# Tuning an antibody against a helix-turn-helix domain protein

We began with an antibody Fv set against a helix-turn-helix domain protein.

The target: MEIRCRLGELLEERGLMKKFIAKKLEVSPQTVSSWIHNNHFIPMDKAFWLADFLGVKVDDLYEIKKDPQ

The starting design: VH: EVQLQQSGTVLARPGASVKMSCKASGYTFTSYALHWVKQRPGQGLEWIGTINRDGRTASYNQKFKGKAKLTAVTSASTAYMEVSSLTNEDSAVYYCTREIDFFNPGLGYWGQGTSVTVSS VL: DVLMTQTPLSLPVSLGDQASISCRSSQSSESRILALLLEWYLQKPGQSPKLLIYKASNRFSGVPDRFSGSGSGTDFTLKISRVEAEDLGVYYCFQPSLDDTFGGGTKLEIK

Co-folded model of the target and the binder:
Amino acid sequence: MEIRCRLGELLEERGLMKKFIAKKLEVSPQTVSSWIHNNHFIPMDKAFWLADFLGVKVDDLYEIKKDPQ
Amino acid sequence: EVQLQQSGTVLARPGASVKMSCKASGYTFTSYALHWVKQRPGQGLEWIGTINRDGRTASYNQKFKGKAKLTAVTSASTAYMEVSSLTNEDSAVYYCTREIDFFNPGLGYWGQGTSVTVSS
Amino acid sequence: DVLMTQTPLSLPVSLGDQASISCRSSQSSESRILALLLEWYLQKPGQSPKLLIYKASNRFSGVPDRFSGSGSGTDFTLKISRVEAEDLGVYYCFQPSLDDTFGGGTKLEIK
């Protein structure tokens, strides 16, 4: 089972910069990058904010891939 | 009731610094960031920056980096702005303001403003 | 960087008129989401600014329904269906961005 963050593509589709998200969530741009690259999970409070802001469900911030192997 | 009470009028000399305050009440201070806005006489509004809800980290409009310093004492529910190296261009009313709530970014709550006059 | 251009700079009206104020963003690279965050403020003489509209079209608490916001992309409009004396003052649009930018203002005044 692999859990992949979709924040990077959701931001790109909407023309949003990581720096803008970092400013709004009061984190560093490096922290946003760490979420996008699956180094850290998005904290739940920030995940709910992002979902509301991006017009998606919290579940849409992540993709769950079951390994067929 | 959310209220932002700002410190009183300041008359200052060129080259000095001024530190003004914004005391918040009616909500949990660390739940929301505070924004600062400048308005010169007869001019429009300029966003200065934001002090984060934890009271430790600030973001600034590039124009105001090095000119303004935003701080807070969270135990006193008070934010501060220091404007340094004052010139006539710094004569303005300065507002503190807060967003409506967690999901809605509009600046719904405003202080009454602090007037700063830099005498030449 | 984003520039917000408001037109007109001054809008003389008679009480009871419809008024329309425009706000235009200079940058086409702004996302559709940032466009939806546009806000409108009114500052009456001697007062602090007051929020009227957030997220382009949502009226803030206590704002009369004669105020409406609309627009998308780079072009936004605030309409006042029947101007009252309490509506006089300077209107500002505001776009959340990296630098959080106010428009230059539109003064609504009596003819």

Numbering runs sequentially along each chain. The heavy-chain CDR-H2 loop met target E26, while CDR-H3 laid phenylalanines against target F48, W49 and D52. The light-chain CDR-L1 loop covered target L16, F20 and F53, and CDR-L3 held target K23.

Every structure here, and every verdict on binding, came from computation rather than measurement.

## Trial 1: heavy-chain R53P

Heavy-chain R53 lay against target E26, forming a salt bridge and a backbone hydrogen bond. With proline there, the complex was predicted to be looser than with the starting design. No reliable pose emerged, but proline lacks both the charge and the backbone NH, which probably mattered.

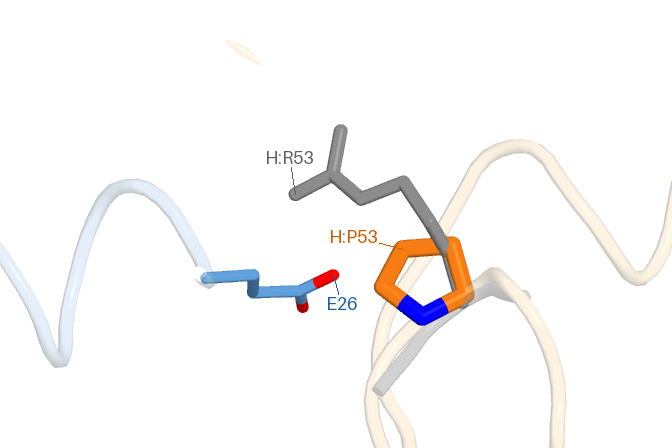
Heavy-chain R53P overlaid on the earlier pose near target E26, with the old side chain gray, the new one orange and target residues blue. Throughout, dashed lines are the polar contacts of just the one model drawn; some don't hold up in repeat predictions, and the text doesn't count them.

## Trial 2: heavy-chain A33R

Heavy-chain A33 only grazed target E26. Given arginine instead, the binder was expected to bind far more strongly, and this became the current lead. The long, positive side chain formed a salt bridge with E26 and a hydrogen bond to the target K24 backbone, apparently reaching partners that alanine could not.

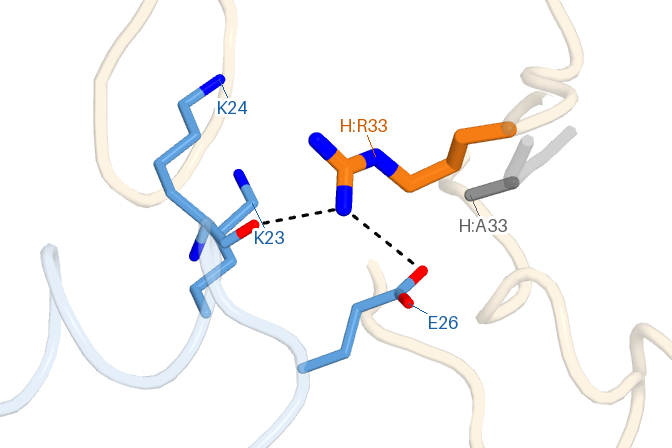
Heavy-chain A33R beside target K23, K24 and E26.

## Trial 3: heavy-chain R53L, light-chain E30L and D100S

Heavy-chain R53 paired with target E26, light-chain E30 brushed target R14 and G15, and light-chain D100 paired with target K23. These substitutions sent predicted binding sharply downward. The model could not place the variant confidently. Removing salt-bridge partners was a plausible cause, though no single substitution could be blamed.

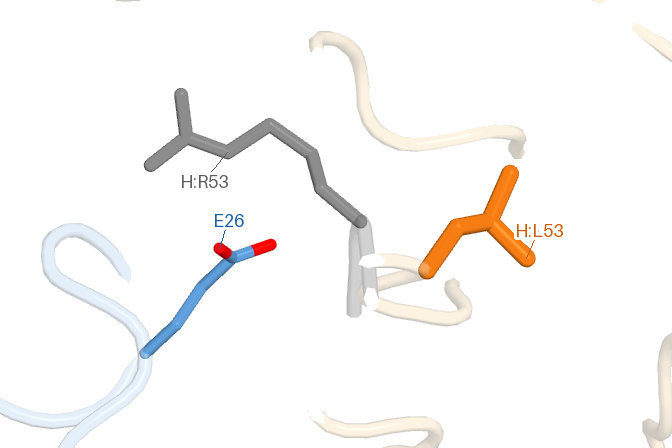
Heavy-chain R53L overlaid on the earlier pose near target E26.

## Trial 4: light-chain R32L, L34R and D100Y

Light-chain R32 skimmed target R14, L34 rested on target L16 and F20, and D100 paired with target K23. The combination was computed to be strongly affinity-reducing, and its pose was uncertain. Putting a charge against a hydrophobic patch may have hurt, as may removing the acid beside K23.

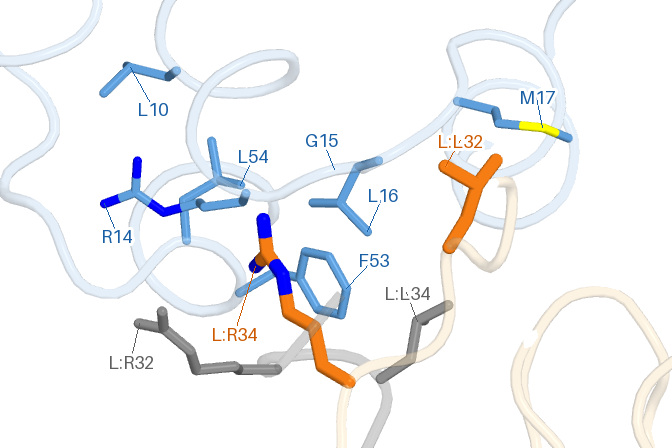
Light-chain R32L and L34R overlaid on the earlier pose near target R14, L16 and F53.

## Trial 5: heavy-chain N52G

Heavy-chain N52 sat against target E26. The glycine form was predicted to grip less tightly than the current lead. Glycine hardly reached E26, and neighbouring heavy-chain R53 lost its packing there too, suggesting that asparagine helped support the loop.

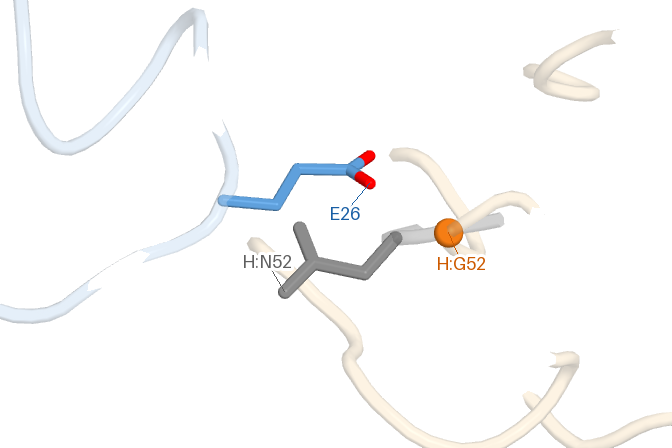
Heavy-chain N52G beside target E26.

## Trial 6: heavy-chain I51M, light-chain K55N and S97D

Heavy-chain I51 grazed target E26, light-chain K55 formed a salt bridge with target D52, and light-chain S97 hydrogen-bonded through its backbone to target K23. The modelled complex was much looser than with the current lead. Without a dependable pose, we could not separate the loss of lysine's charge from the other changes.

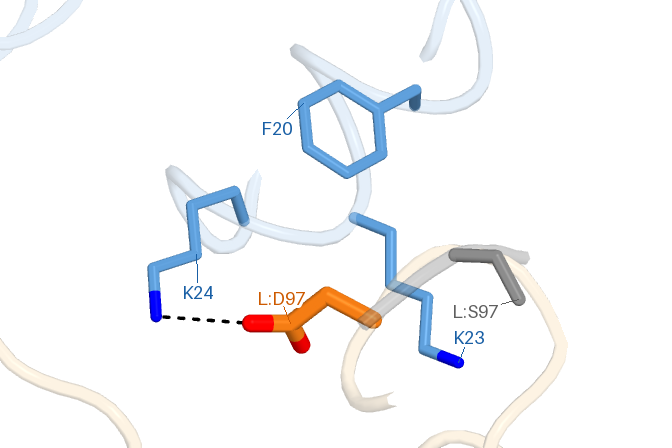
Light-chain S97D near target F20, K23 and K24.

## Trial 7: light-chain S97E

Here light-chain S97, with its backbone bond to target K23, changed alone. With glutamate, the binder was expected to bind far less strongly. No pose was convincing; perhaps the site had little room for a longer side chain, despite the attractive lysines nearby.

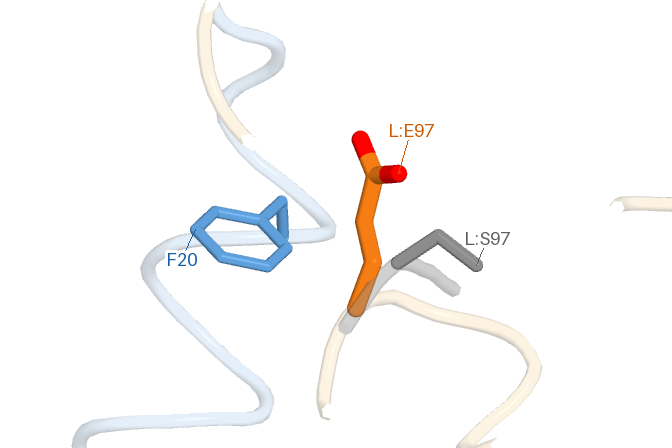
Light-chain S97E near target F20.

## Trial 8: heavy-chain P105F

Heavy-chain P105 had no lasting contact with the target. Substituting phenylalanine left predicted binding about level, so proline stayed. The ring did settle against target K24, W49 and F53, and the contacts do not explain why that brought no gain.

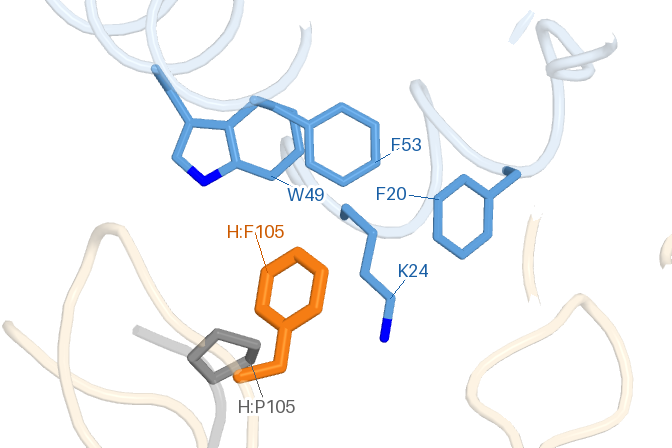
Heavy-chain P105F among target F20, K24, W49 and F53.

## Trial 9: heavy-chain R33S and light-chain E30D

Heavy-chain R33 held target E26 and the K24 backbone, while light-chain E30 brushed target R14 and G15. The pair was computed to be affinity-reducing. Serine hydrogen-bonded to E26 but gave up the salt bridge and the K24 bond, and aspartate made no stable contact. The lost arginine seemed the likelier cause.

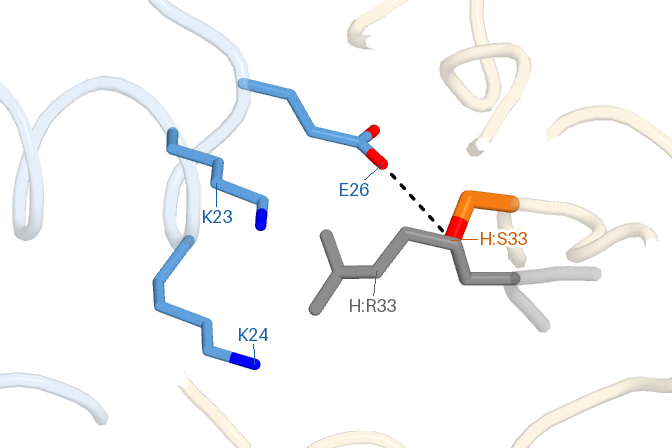
Heavy-chain R33S beside target K23, K24 and E26.

## Trial 10: light-chain E30D

Light-chain E30, at the fringe of target R14 and G15, now changed by itself. The aspartate form was predicted to grip about as tightly and was not kept. It merely skimmed target G15 and M17, which pointed to heavy-chain R33S for the previous loss.

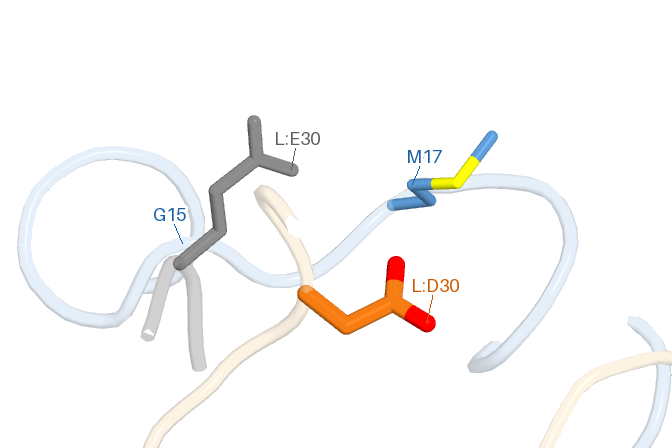
Light-chain E30D near target G15 and M17, with the old binder overlaid on the new pose.

## Trial 11: heavy-chain S59Y, light-chain E30D and P96E

All of these residues touched the target lightly: heavy-chain S59 at K23, light-chain E30 at R14 and G15, and light-chain P96 at K24. The new complex was predicted to be far tighter and became the current lead.

Tyrosine lay along target K23 and hydrogen-bonded to the target V27 backbone, while glutamate formed a salt bridge with target K24. Aspartate packed against target R14 with a backbone-to-backbone bond, and light-chain R32 gained a bond to the target F53 backbone. Lysine offers both a greasy stem and a charged tip, so the ring and the glutamate plausibly each helped, though neither was tested alone.

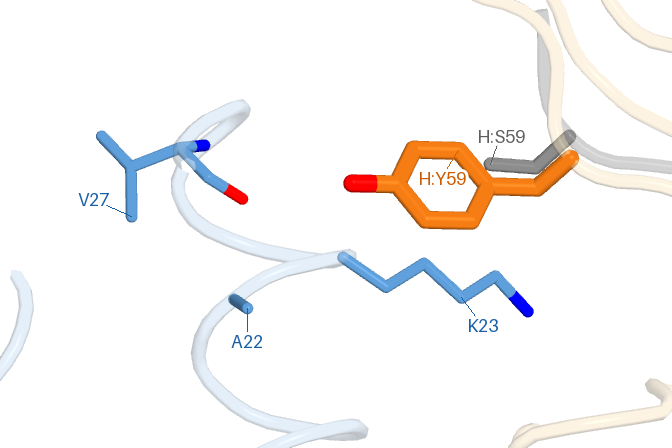
Heavy-chain S59Y beside target A22, K23 and V27.

## Trial 12: heavy-chain R33S

Heavy-chain R33 still engaged target E26 and the K24 backbone, though close to that lysine's positive charge. With serine, the binder was expected to bind far less strongly. Only a hydrogen bond to E26 remained, so arginine's reach and charge apparently outweighed any repulsion.

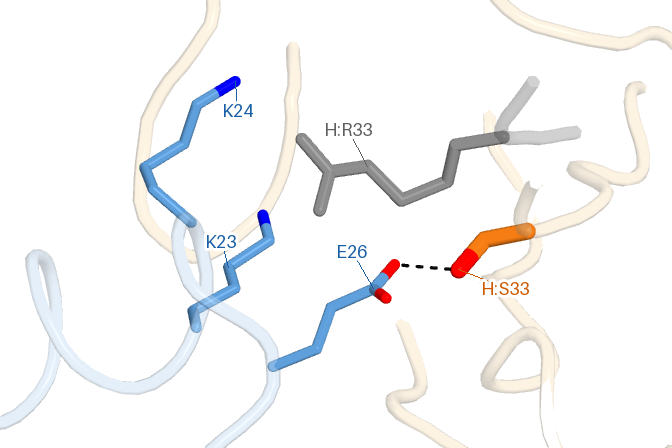
Heavy-chain R33S near target K23, K24 and E26.

## Trial 13: light-chain R32V and S97D

Light-chain R32 bonded to the target F53 backbone, and S97 used its own backbone to hold target K23. Together, the substitutions moved predicted binding downward. Aspartate kept the K23 bond, but valine lost steady contact, and light-chain D30 stopped packing against target R14. A loosened CDR-L1 could account for this, although aspartate may have contributed.

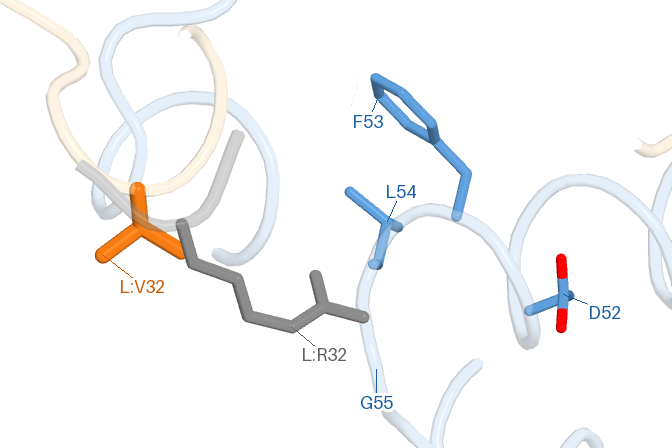
Light-chain R32V near target D52, F53, L54 and G55.

## Trial 14: heavy-chain R33N and light-chain I33L

Heavy-chain R33 held target E26 and the K24 backbone; light-chain I33 nestled against target R14, L16 and F53. The change was computed to be strongly affinity-reducing, with no trustworthy pose. Losing arginine fitted the serine results, but leucine's different branching might also have mattered.

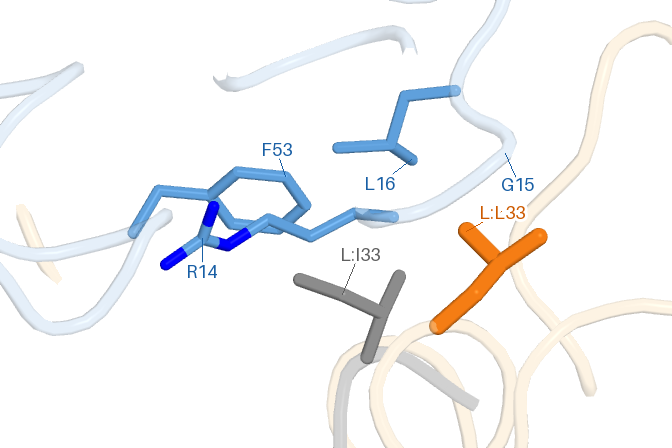
Light-chain I33L among target R14, G15, L16 and F53.

## Trial 15: light-chain S29L and D99E

Light-chain S29 hydrogen-bonded to the target G15 backbone, while D99 had no consistent target contact. This form was predicted to grip more tightly and became the current lead. Leucine packed against G15, glutamate stayed clear of the target, and heavy-chain W47 lost its packing against target K23. Glycine leaves backbone exposed for a nonpolar side chain to cover, which may have helped, but the substitutions were not separated.

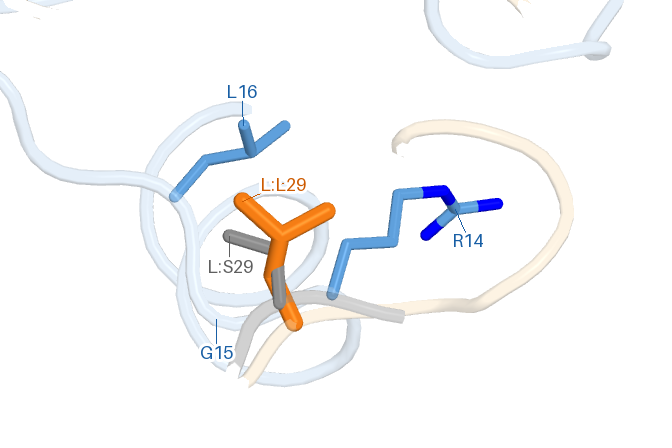
Light-chain S29L beside target R14, G15 and L16.

## Trial 16: light-chain S97L

Light-chain S97 still made its backbone bond to target K23. With leucine, the modelled complex was looser than with the current lead. That bond survived, but light-chain D30 lost its backbone bond to target R14. As with the acids tried here, extra bulk may have disturbed the fit.

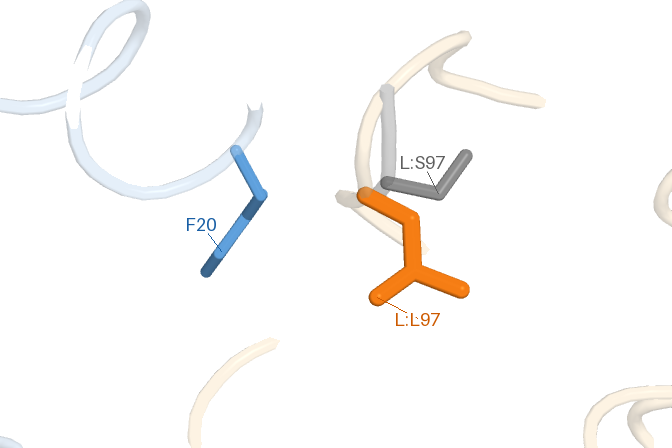
Light-chain S97L near target F20.

## Trial 17: heavy-chain R33F, F102H and F103Y

Heavy-chain R33 engaged target E26 and K24. Heavy-chain F102 lay against target L25 and W49, with a backbone bond to W49, and F103 lay against target W49 and D52. So substituted, the binder was expected to bind far less strongly, and its placement was unresolved. Removing arginine's charge or making the rings more polar could each have contributed.

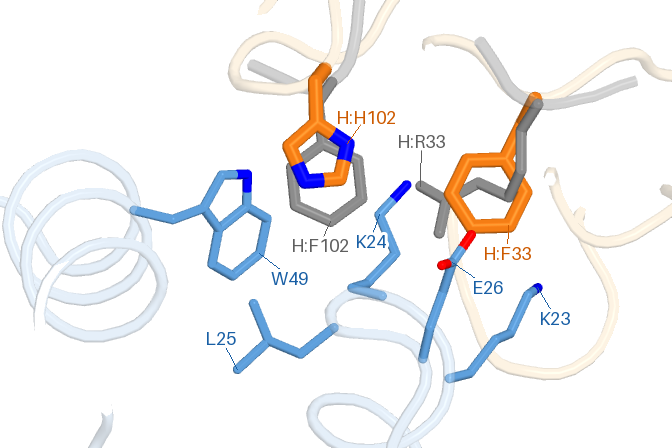
Heavy-chain R33F and F102H near target K24, L25, E26 and W49.

## What this target wants

The best design came from trial 15. It carried heavy-chain A33R and S59Y with light-chain S29L, E30D, P96E and D99E, and was predicted to bind far better than the start, with a confidently modelled interface.

Its sequence: VH: EVQLQQSGTVLARPGASVKMSCKASGYTFTSYRLHWVKQRPGQGLEWIGTINRDGRTAYYNQKFKGKAKLTAVTSASTAYMEVSSLTNEDSAVYYCTREIDFFNPGLGYWGQGTSVTVSS VL: DVLMTQTPLSLPVSLGDQASISCRSSQSLDSRILALLLEWYLQKPGQSPKLLIYKASNRFSGVPDRFSGSGSGTDFTLKISRVEAEDLGVYYCFQESLEDTFGGGTKLEIK

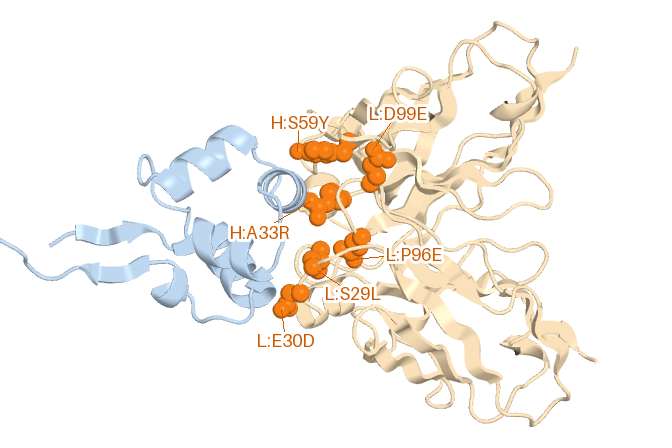
The final complex, with the target pale blue, the binder pale orange and the changed side chains as orange spheres.

The predictions favored matching the target's charges. Target E26 called for arginines at heavy-chain 33 and 53, supported by heavy-chain N52. Target K23 and K24 were met by acids at light-chain 100 and 96, a tyrosine at heavy-chain 59, and backbone bonds from light-chain S97 and L98 to K23.

The favored design also covered the hydrophobic surface, with heavy-chain F102 and F103 against target W49, and light-chain I33, L36 and L37 over the patch of target L16, F20 and F53. At the rim, light-chain L29, D30 and R32 met target G15, R14 and F53, respectively. Many of these residues were never varied alone, so their roles remained inferences.

The predictions argued against removing either heavy-chain arginine, trimming heavy-chain N52 to glycine, or enlarging light-chain S97. Extra packing at heavy-chain 105 brought no predicted benefit, whereas the largest computed gains came when glancing contacts became well-matched ones.